# Reshaping a nanobody against a bacterial heavy metal transporter

The target is a bacterial heavy metal transporter, and the sequence used here may represent just one of its domains.

Target sequence: MEKKTYSVPAISCGHCVRAIVNELEDLPGVGQITGDADGKTVTVSFEAPATPDLIQSKLAEIGYPAAALS

Starting nanobody sequence: QVQLQESGGGLVQAGGSLRLSCAASGRTDSINAMGWFRKAPGKEREFVAAISLRTGIEYYADSVKGRFAFSRDNAKNTVYLQMNSLKPEDTAVYYCVAWVARDRSDYEHEIYNYWGQGTQVTVSS

Here is the predicted structure of the unmutated complex.
Amino acid sequence: MEKKTYSVPAISCGHCVRAIVNELEDLPGVGQITGDADGKTVTVSFEAPATPDLIQSKLAEIGYPAAALS
Amino acid sequence: QVQLQESGGGLVQAGGSLRLSCAASGRTDSINAMGWFRKAPGKEREFVAAISLRTGIEYYADSVKGRFAFSRDNAKNTVYLQMNSLKPEDTAVYYCVAWVARDRSDYEHEIYNYWGQGTQVTVSS
Repeated sequence: MEKKTYSVPAISCGHCVRAIVNELEDLPGVGQITGDADGKTVTVSFEAPATPDLIQSKLAEIGYPAAALS
Repeated sequence: QVQLQESGGGLVQAGGSLRLSCAASGRTDSINAMGWFRKAPGKEREFVAAISLRTGIEYYADSVKGRFAFSRDNAKNTVYLQMNSLKPEDTAVYYCVAWVARDRSDYEHEIYNYWGQGTQVTVSS
């Protein structure tokens, strides 16, 4: 599995993080998802069919555009 | 906690068709997605196809797009993979996989995967 942390500046509270985590868990190939409301980040481990582009596209779709930090 | 039973494999001539089935049992209400991987001798396991059970969105490897198609029977927790225009390079053991989300906290989810024992597909030229 590959692991990436995304900056998600639109996160404002724990409710935002819960929405993001719930949406990402629907992607086949996602393993571990961890959100940090204070840091405004989401860390995702993944393998095919999930990809960084698919994860970022899904986040943008729900109003939480993201940029990869690592 | 989830058991998967594949069926529908076999021997078929190139250009032929097969339909694979994968029936899930156990704690099936927690399954987020189901799909297929394949393993051919001398090759790494590769992704074939998956479907998100909540959204119905289907994902296919480029090598099978246009030839393989999903369908499902939600009442029976069963997904089907229709494989058309089969080629000798499709020969492999096909494994069903289920992705199951498990909440650890409001901010942390872990997705587990469960695998079937596999069904052999052999495509002769």

Residues are numbered sequentially along each chain, not by an antibody convention. All structures and binding outcomes here are computed rather than measured.

The site on the target follows a helix bearing Val21, Asn22, Glu25 and Asp26, turns through a loop around Pro28, and continues along a strand from Gly31 to Gly35. Glu47, Pro49 and Leu54 lie alongside. The starting binder's CDR3 meets the helix and strand, while CDR1 and CDR2 gather around the helix end and loop.

Each variant is built on and compared with the baseline, the best design so far, which at first is the starting nanobody.

## The strand edge and neighboring loop

So here's the deal with the I111S variant: it is predicted to bind the target worse. In CDR3, Ile111 rests against target Glu25, Val30, Gly31 and Ile33 and shares a backbone hydrogen bond with Gly31. Serine keeps that bond but touches only Gly31, suggesting that backbone pairing needs the support of nonpolar packing here.

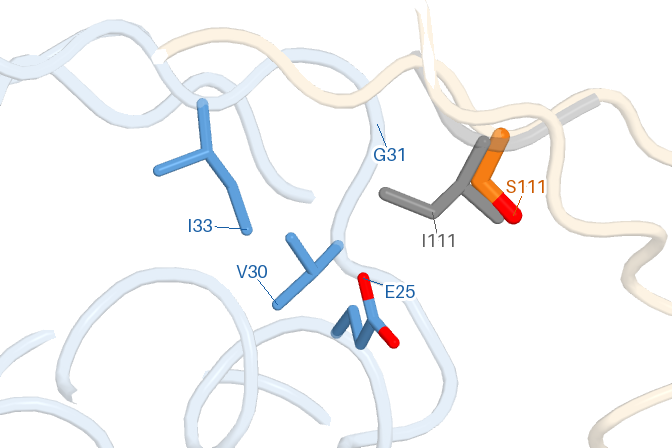
Binder replacement I111S, with the old side chain in gray, the new one in orange, and target Glu25, Val30, Gly31 and Ile33 in blue. These views use one predicted model apiece and draw its polar contacts as dashes; the text follows the consensus of the predictions, so the two can differ.

For N32G/S52G/Y59K, the model expects binding to fall sharply. Asn32 in CDR1 and Ser52 in CDR2 hydrogen-bond to the backbones of target Glu25 and Asp26, respectively, while Tyr59 in CDR2 covers target Pro28, Pro49 and Leu54. The variant cannot be placed reliably. Losing two polar side chains and an aromatic surface could all matter, but their effects cannot be separated.

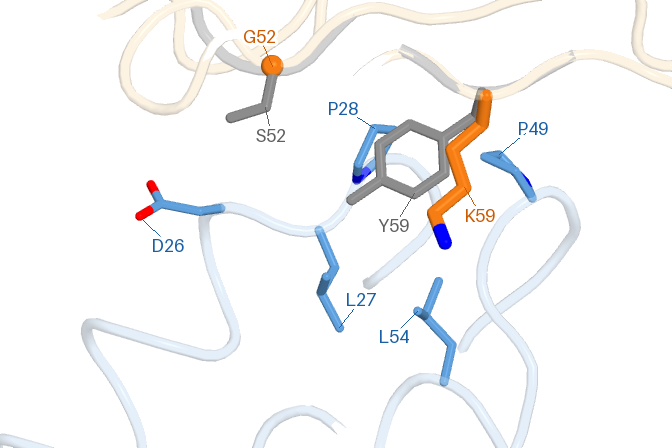
Y59K and S52G overlaid on the baseline pose, with target Asp26, Pro28, Pro49 and Leu54.

Following N32L/A33V/I111P, predicted binding is reduced. No dependable pose emerges, leaving only chemical inference. Leucine cannot make the side-chain hydrogen bond of binder Asn32, valine adds bulk where CDR1 Ala33 meets target Pro28, and proline lacks the backbone NH used in strand pairing.

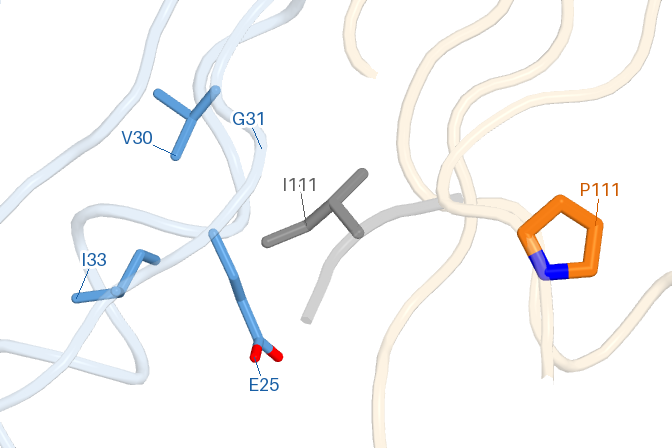
I111P overlaid on the baseline pose, with target Glu25, Val30, Gly31 and Ile33.

The binder with I111F is expected to underperform the baseline. Its placement is uncertain, so the new contacts are unknown. A rigid aromatic ring may fit poorly in the space isoleucine fills between the target's helix and strand.

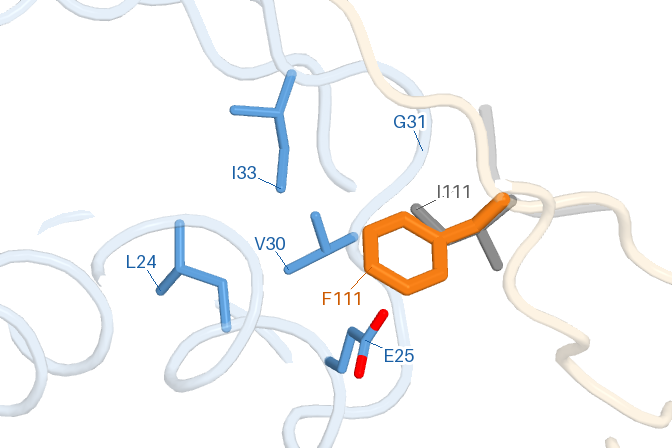
I111F beside target Leu24, Glu25, Val30, Gly31 and Ile33.

Here's the deal with W99T: the variant is predicted to bind far worse. Trp99 in CDR3 lies against target Pro28 and Gly29, and with threonine the model finds no convincing arrangement. The small side chain probably cannot replace the broad surface that tryptophan offers this loop.

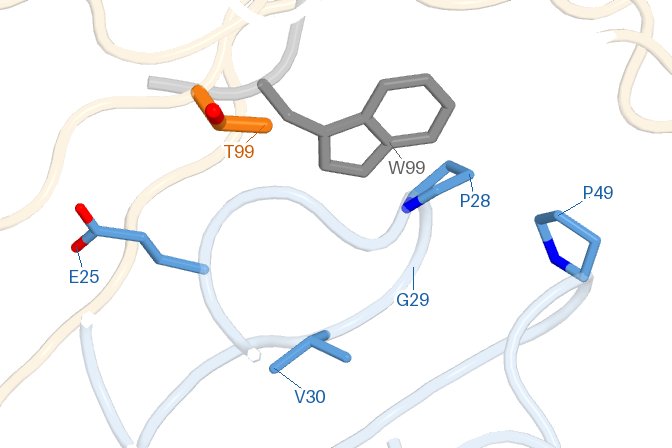
W99T near target Pro28, Gly29, Val30 and Pro49.

For N32S, the model expects binding to hold. Binder Asn32 reaches the backbone of target Glu25 with a hydrogen bond, whereas the shorter serine only grazes that residue. The bond seems dispensable on its own, but the replacement brings no gain and is not kept.

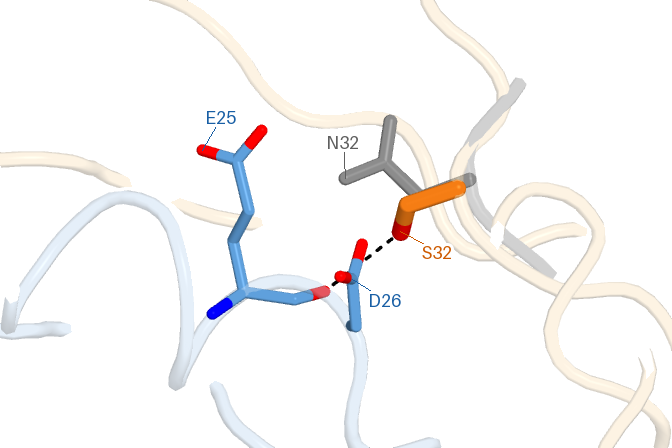
N32S beside target Glu25 and Asp26.

Following I111V, modelled binding is essentially unaltered. Valine gives up contact with target Ile33 but preserves the packing against Glu25, Val30 and Gly31, along with the backbone bond. A slightly smaller branched, nonpolar side chain appears sufficient. The starting nanobody remains the baseline.

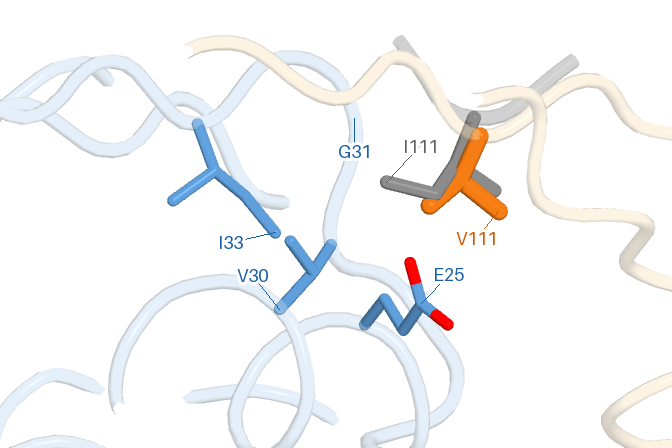
I111V with target Glu25, Val30, Gly31 and Ile33.

## The helix and its acidic end

The binder with H109R is predicted to outbind the baseline. His109 in CDR3 touches target Val21 and Asn22 and hydrogen-bonds to Glu25. Arginine forms a salt bridge with Glu25, hydrogen-bonds to Asn22 and lies against Val21 and Ile33, preserving the backbone bond to Ile33. Its reach and charge plausibly outweigh any repulsion from nearby target Arg18. H109R is carried forward.

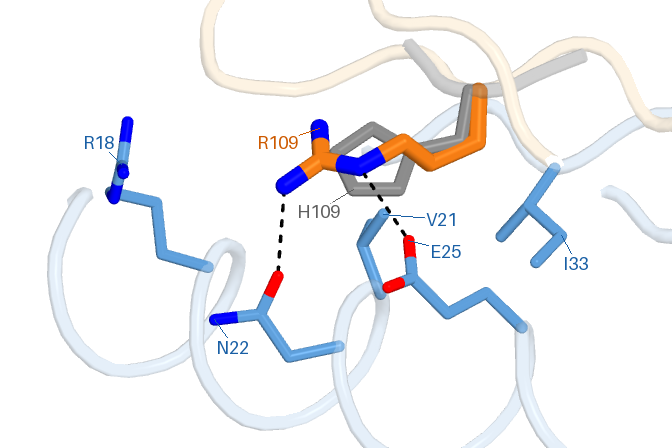
H109R among target Arg18, Val21, Asn22, Glu25 and Ile33.

So here's the deal with A33D: this variant is predicted to bind better. Like alanine, the CDR1 aspartate touches target Pro28, but it also puts a negative charge near target Asp26, which would ordinarily be unfavorable. Binder Ser52 gains a hydrogen bond to Asp26 as binder Asn32 loses one. These contacts do not clearly explain the gain. A33D joins H109R in the baseline.

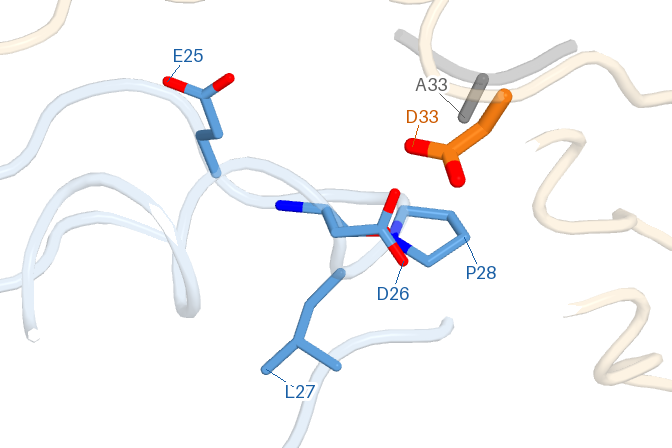
A33D beside target Glu25, Asp26, Leu27 and Pro28.

For the reversion R109H, the model expects binding to fall. Histidine retains the backbone bond to target Ile33, but trades the Glu25 salt bridge for a hydrogen bond and no longer bonds to Asn22. This supports the value of arginine's contacts with binder Asp33 present too, and Arg109 stays.

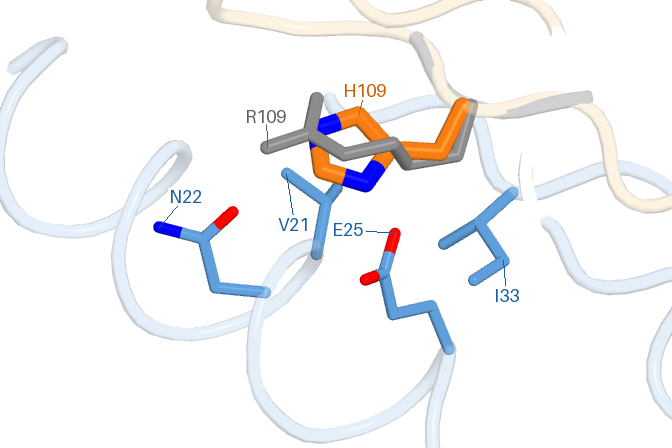
R109H with target Val21, Asn22, Glu25 and Ile33.

Following D33A/E108S/R109H, computed binding is reduced. In CDR3, Glu108 leans on target Thr34, while serine hydrogen-bonds to Thr34 and the Ile33 backbone. Binder Ala33 still touches target Pro28, and position 109 again loses its salt bridge to target Glu25, although binder Arg104 gains one. Undoing two favorable replacements probably explains the decline, leaving serine's own effect unresolved.

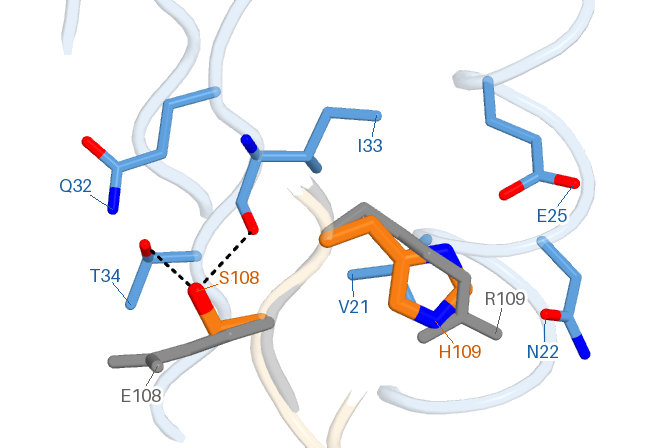
R109H and E108S near target Asn22, Glu25, Ile33 and Thr34.

## Where the helix meets the loop

The binder with N32L/A50F/E108S falls far short of the baseline in predicted binding. Leu32 touches target Glu25 without the former hydrogen bond, and Ser108 makes little contact. In CDR2, Ala50 meets only target Pro28, whereas phenylalanine spreads across Asp26, Leu27 and Pro28. Binder Asp33, Arg54 and Tyr59 all lose some packing, so the ring may crowd its neighbors, though it is not tested alone.

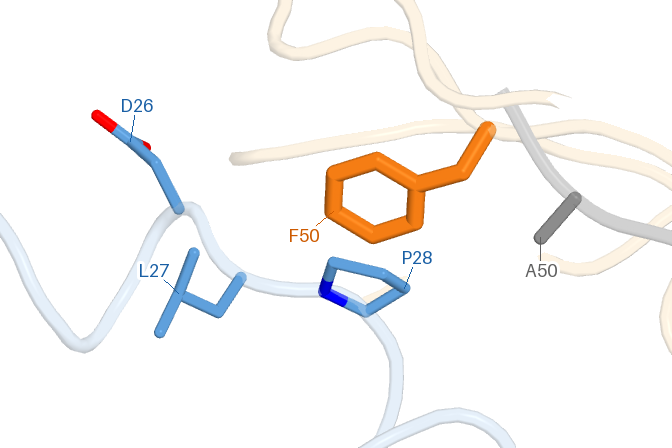
A50F against target Asp26, Leu27 and Pro28.

Here's the deal with T55S: the variant is expected to bind about the same. Either side chain at this CDR2 position merely brushes target Asp26, so threonine's extra methyl group probably contributes little. The baseline keeps Thr55.

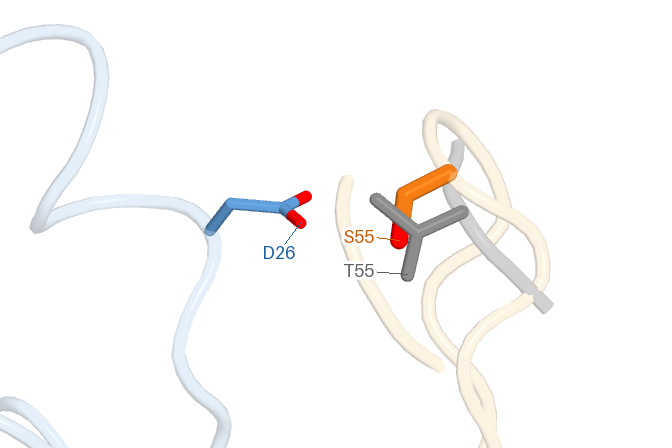
T55S near target Asp26.

For D33K, the model expects binding to fall steeply, even though a positive charge looks attractive beside this acidic patch. Lysine bonds to the backbone of target Glu25 and touches Asp26, but leaves Pro28. Binder Asn32 loses its own bond to Glu25, and binder Arg54 and Tyr59 lose some packing. The long side chain may disturb a junction that accommodates the shorter alanine and aspartate.

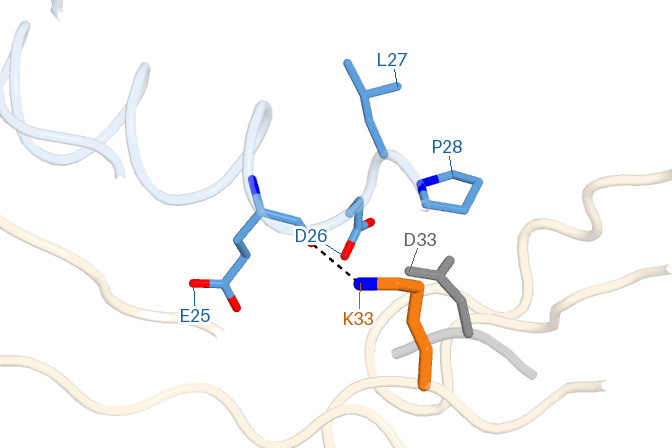
D33K beside target Glu25, Asp26, Leu27 and Pro28.

## Along the strand and around the rim

Following I111A, predicted binding is greatly reduced. Like serine at this binder position, alanine preserves the backbone bond to target Gly31 but loses Val30 and Ile33. Since alanine is nonpolar, the shared problem is probably too little side chain to fill the space. Ile111 stays.

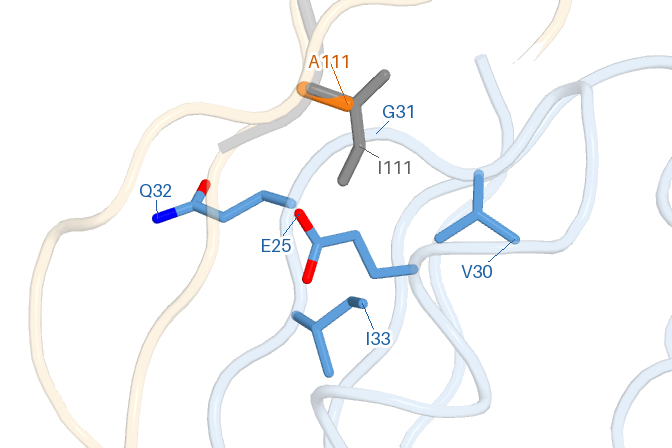
I111A with target Glu25, Val30, Gly31 and Ile33.

The binder with L53R/A101L/E108S is predicted to outbind the baseline. Position 53 in CDR2 has no consistent target contact before or after. In CDR3, Leu101 only skims target Glu25, where alanine packed, and Ser108 sits lightly by target Ile33 and Thr34.

Elsewhere, binder Arg104 gains a hydrogen bond to target Asn22, and binder Trp99 and Ile111 regain contact with target Gly29 and Glu25, respectively. Binder Asp33 and Asp103 also no longer sit close to like charges on the target. The benefit may therefore be indirect, and no single replacement can take the credit. All three are kept.

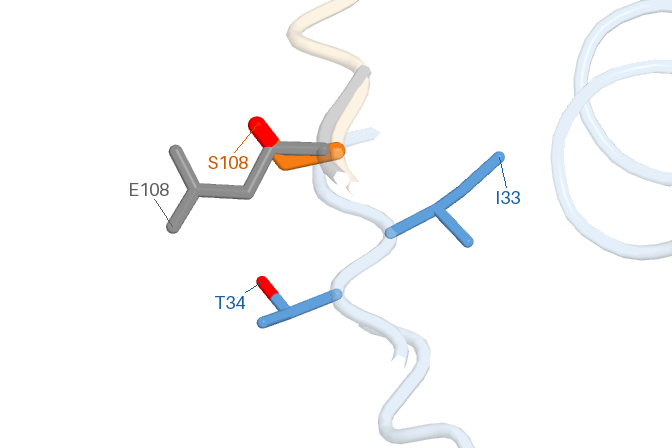
E108S beside target Ile33 and Thr34.

## The whole interface

The best design overall carries A33D/L53R/A101L/E108S/H109R. Its predicted binding is far better than the starting nanobody's, and its interface is modelled with moderate confidence.

Final sequence: QVQLQESGGGLVQAGGSLRLSCAASGRTDSINDMGWFRKAPGKEREFVAAISRRTGIEYYADSVKGRFAFSRDNAKNTVYLQMNSLKPEDTAVYYCVAWVLRDRSDYSREIYNYWGQGTQVTVSS

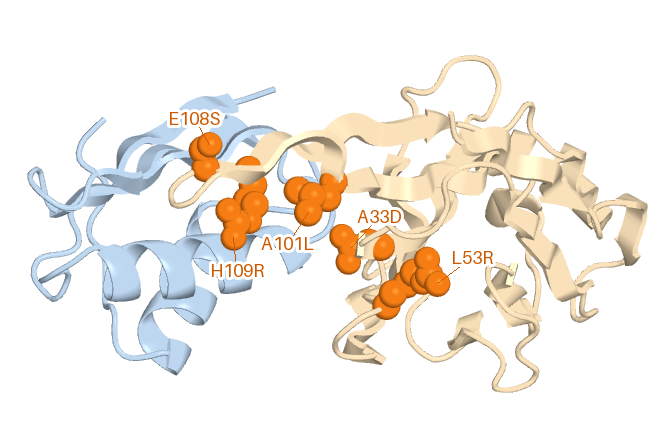
The whole final complex, with the target in pale blue, the binder in pale orange, and side chains that differ from the start as orange spheres.

The predictions favor a CDR3 that pairs its backbone with the target strand through Tyr107, Arg109 and Ile111. At position 109 they prefer arginine to histidine, apparently because it engages target Glu25 and Asn22 together. At 111 they favor a medium-sized, branched, nonpolar side chain, either isoleucine or valine.

Around target Pro28, the favored binder keeps aromatic Trp99 and Tyr59, a small Ala50 and a short Asp33, although positions 50 and 59 are changed only in combination with others. Serine is tolerated at binder positions 32 and 55, while Arg53, Leu101 and Ser108 are supported only as a set. The predictions argue against shrinking Trp99 to threonine, putting a tiny or aromatic side chain at 111, or choosing lysine at 33 simply because the nearby target surface is acidic.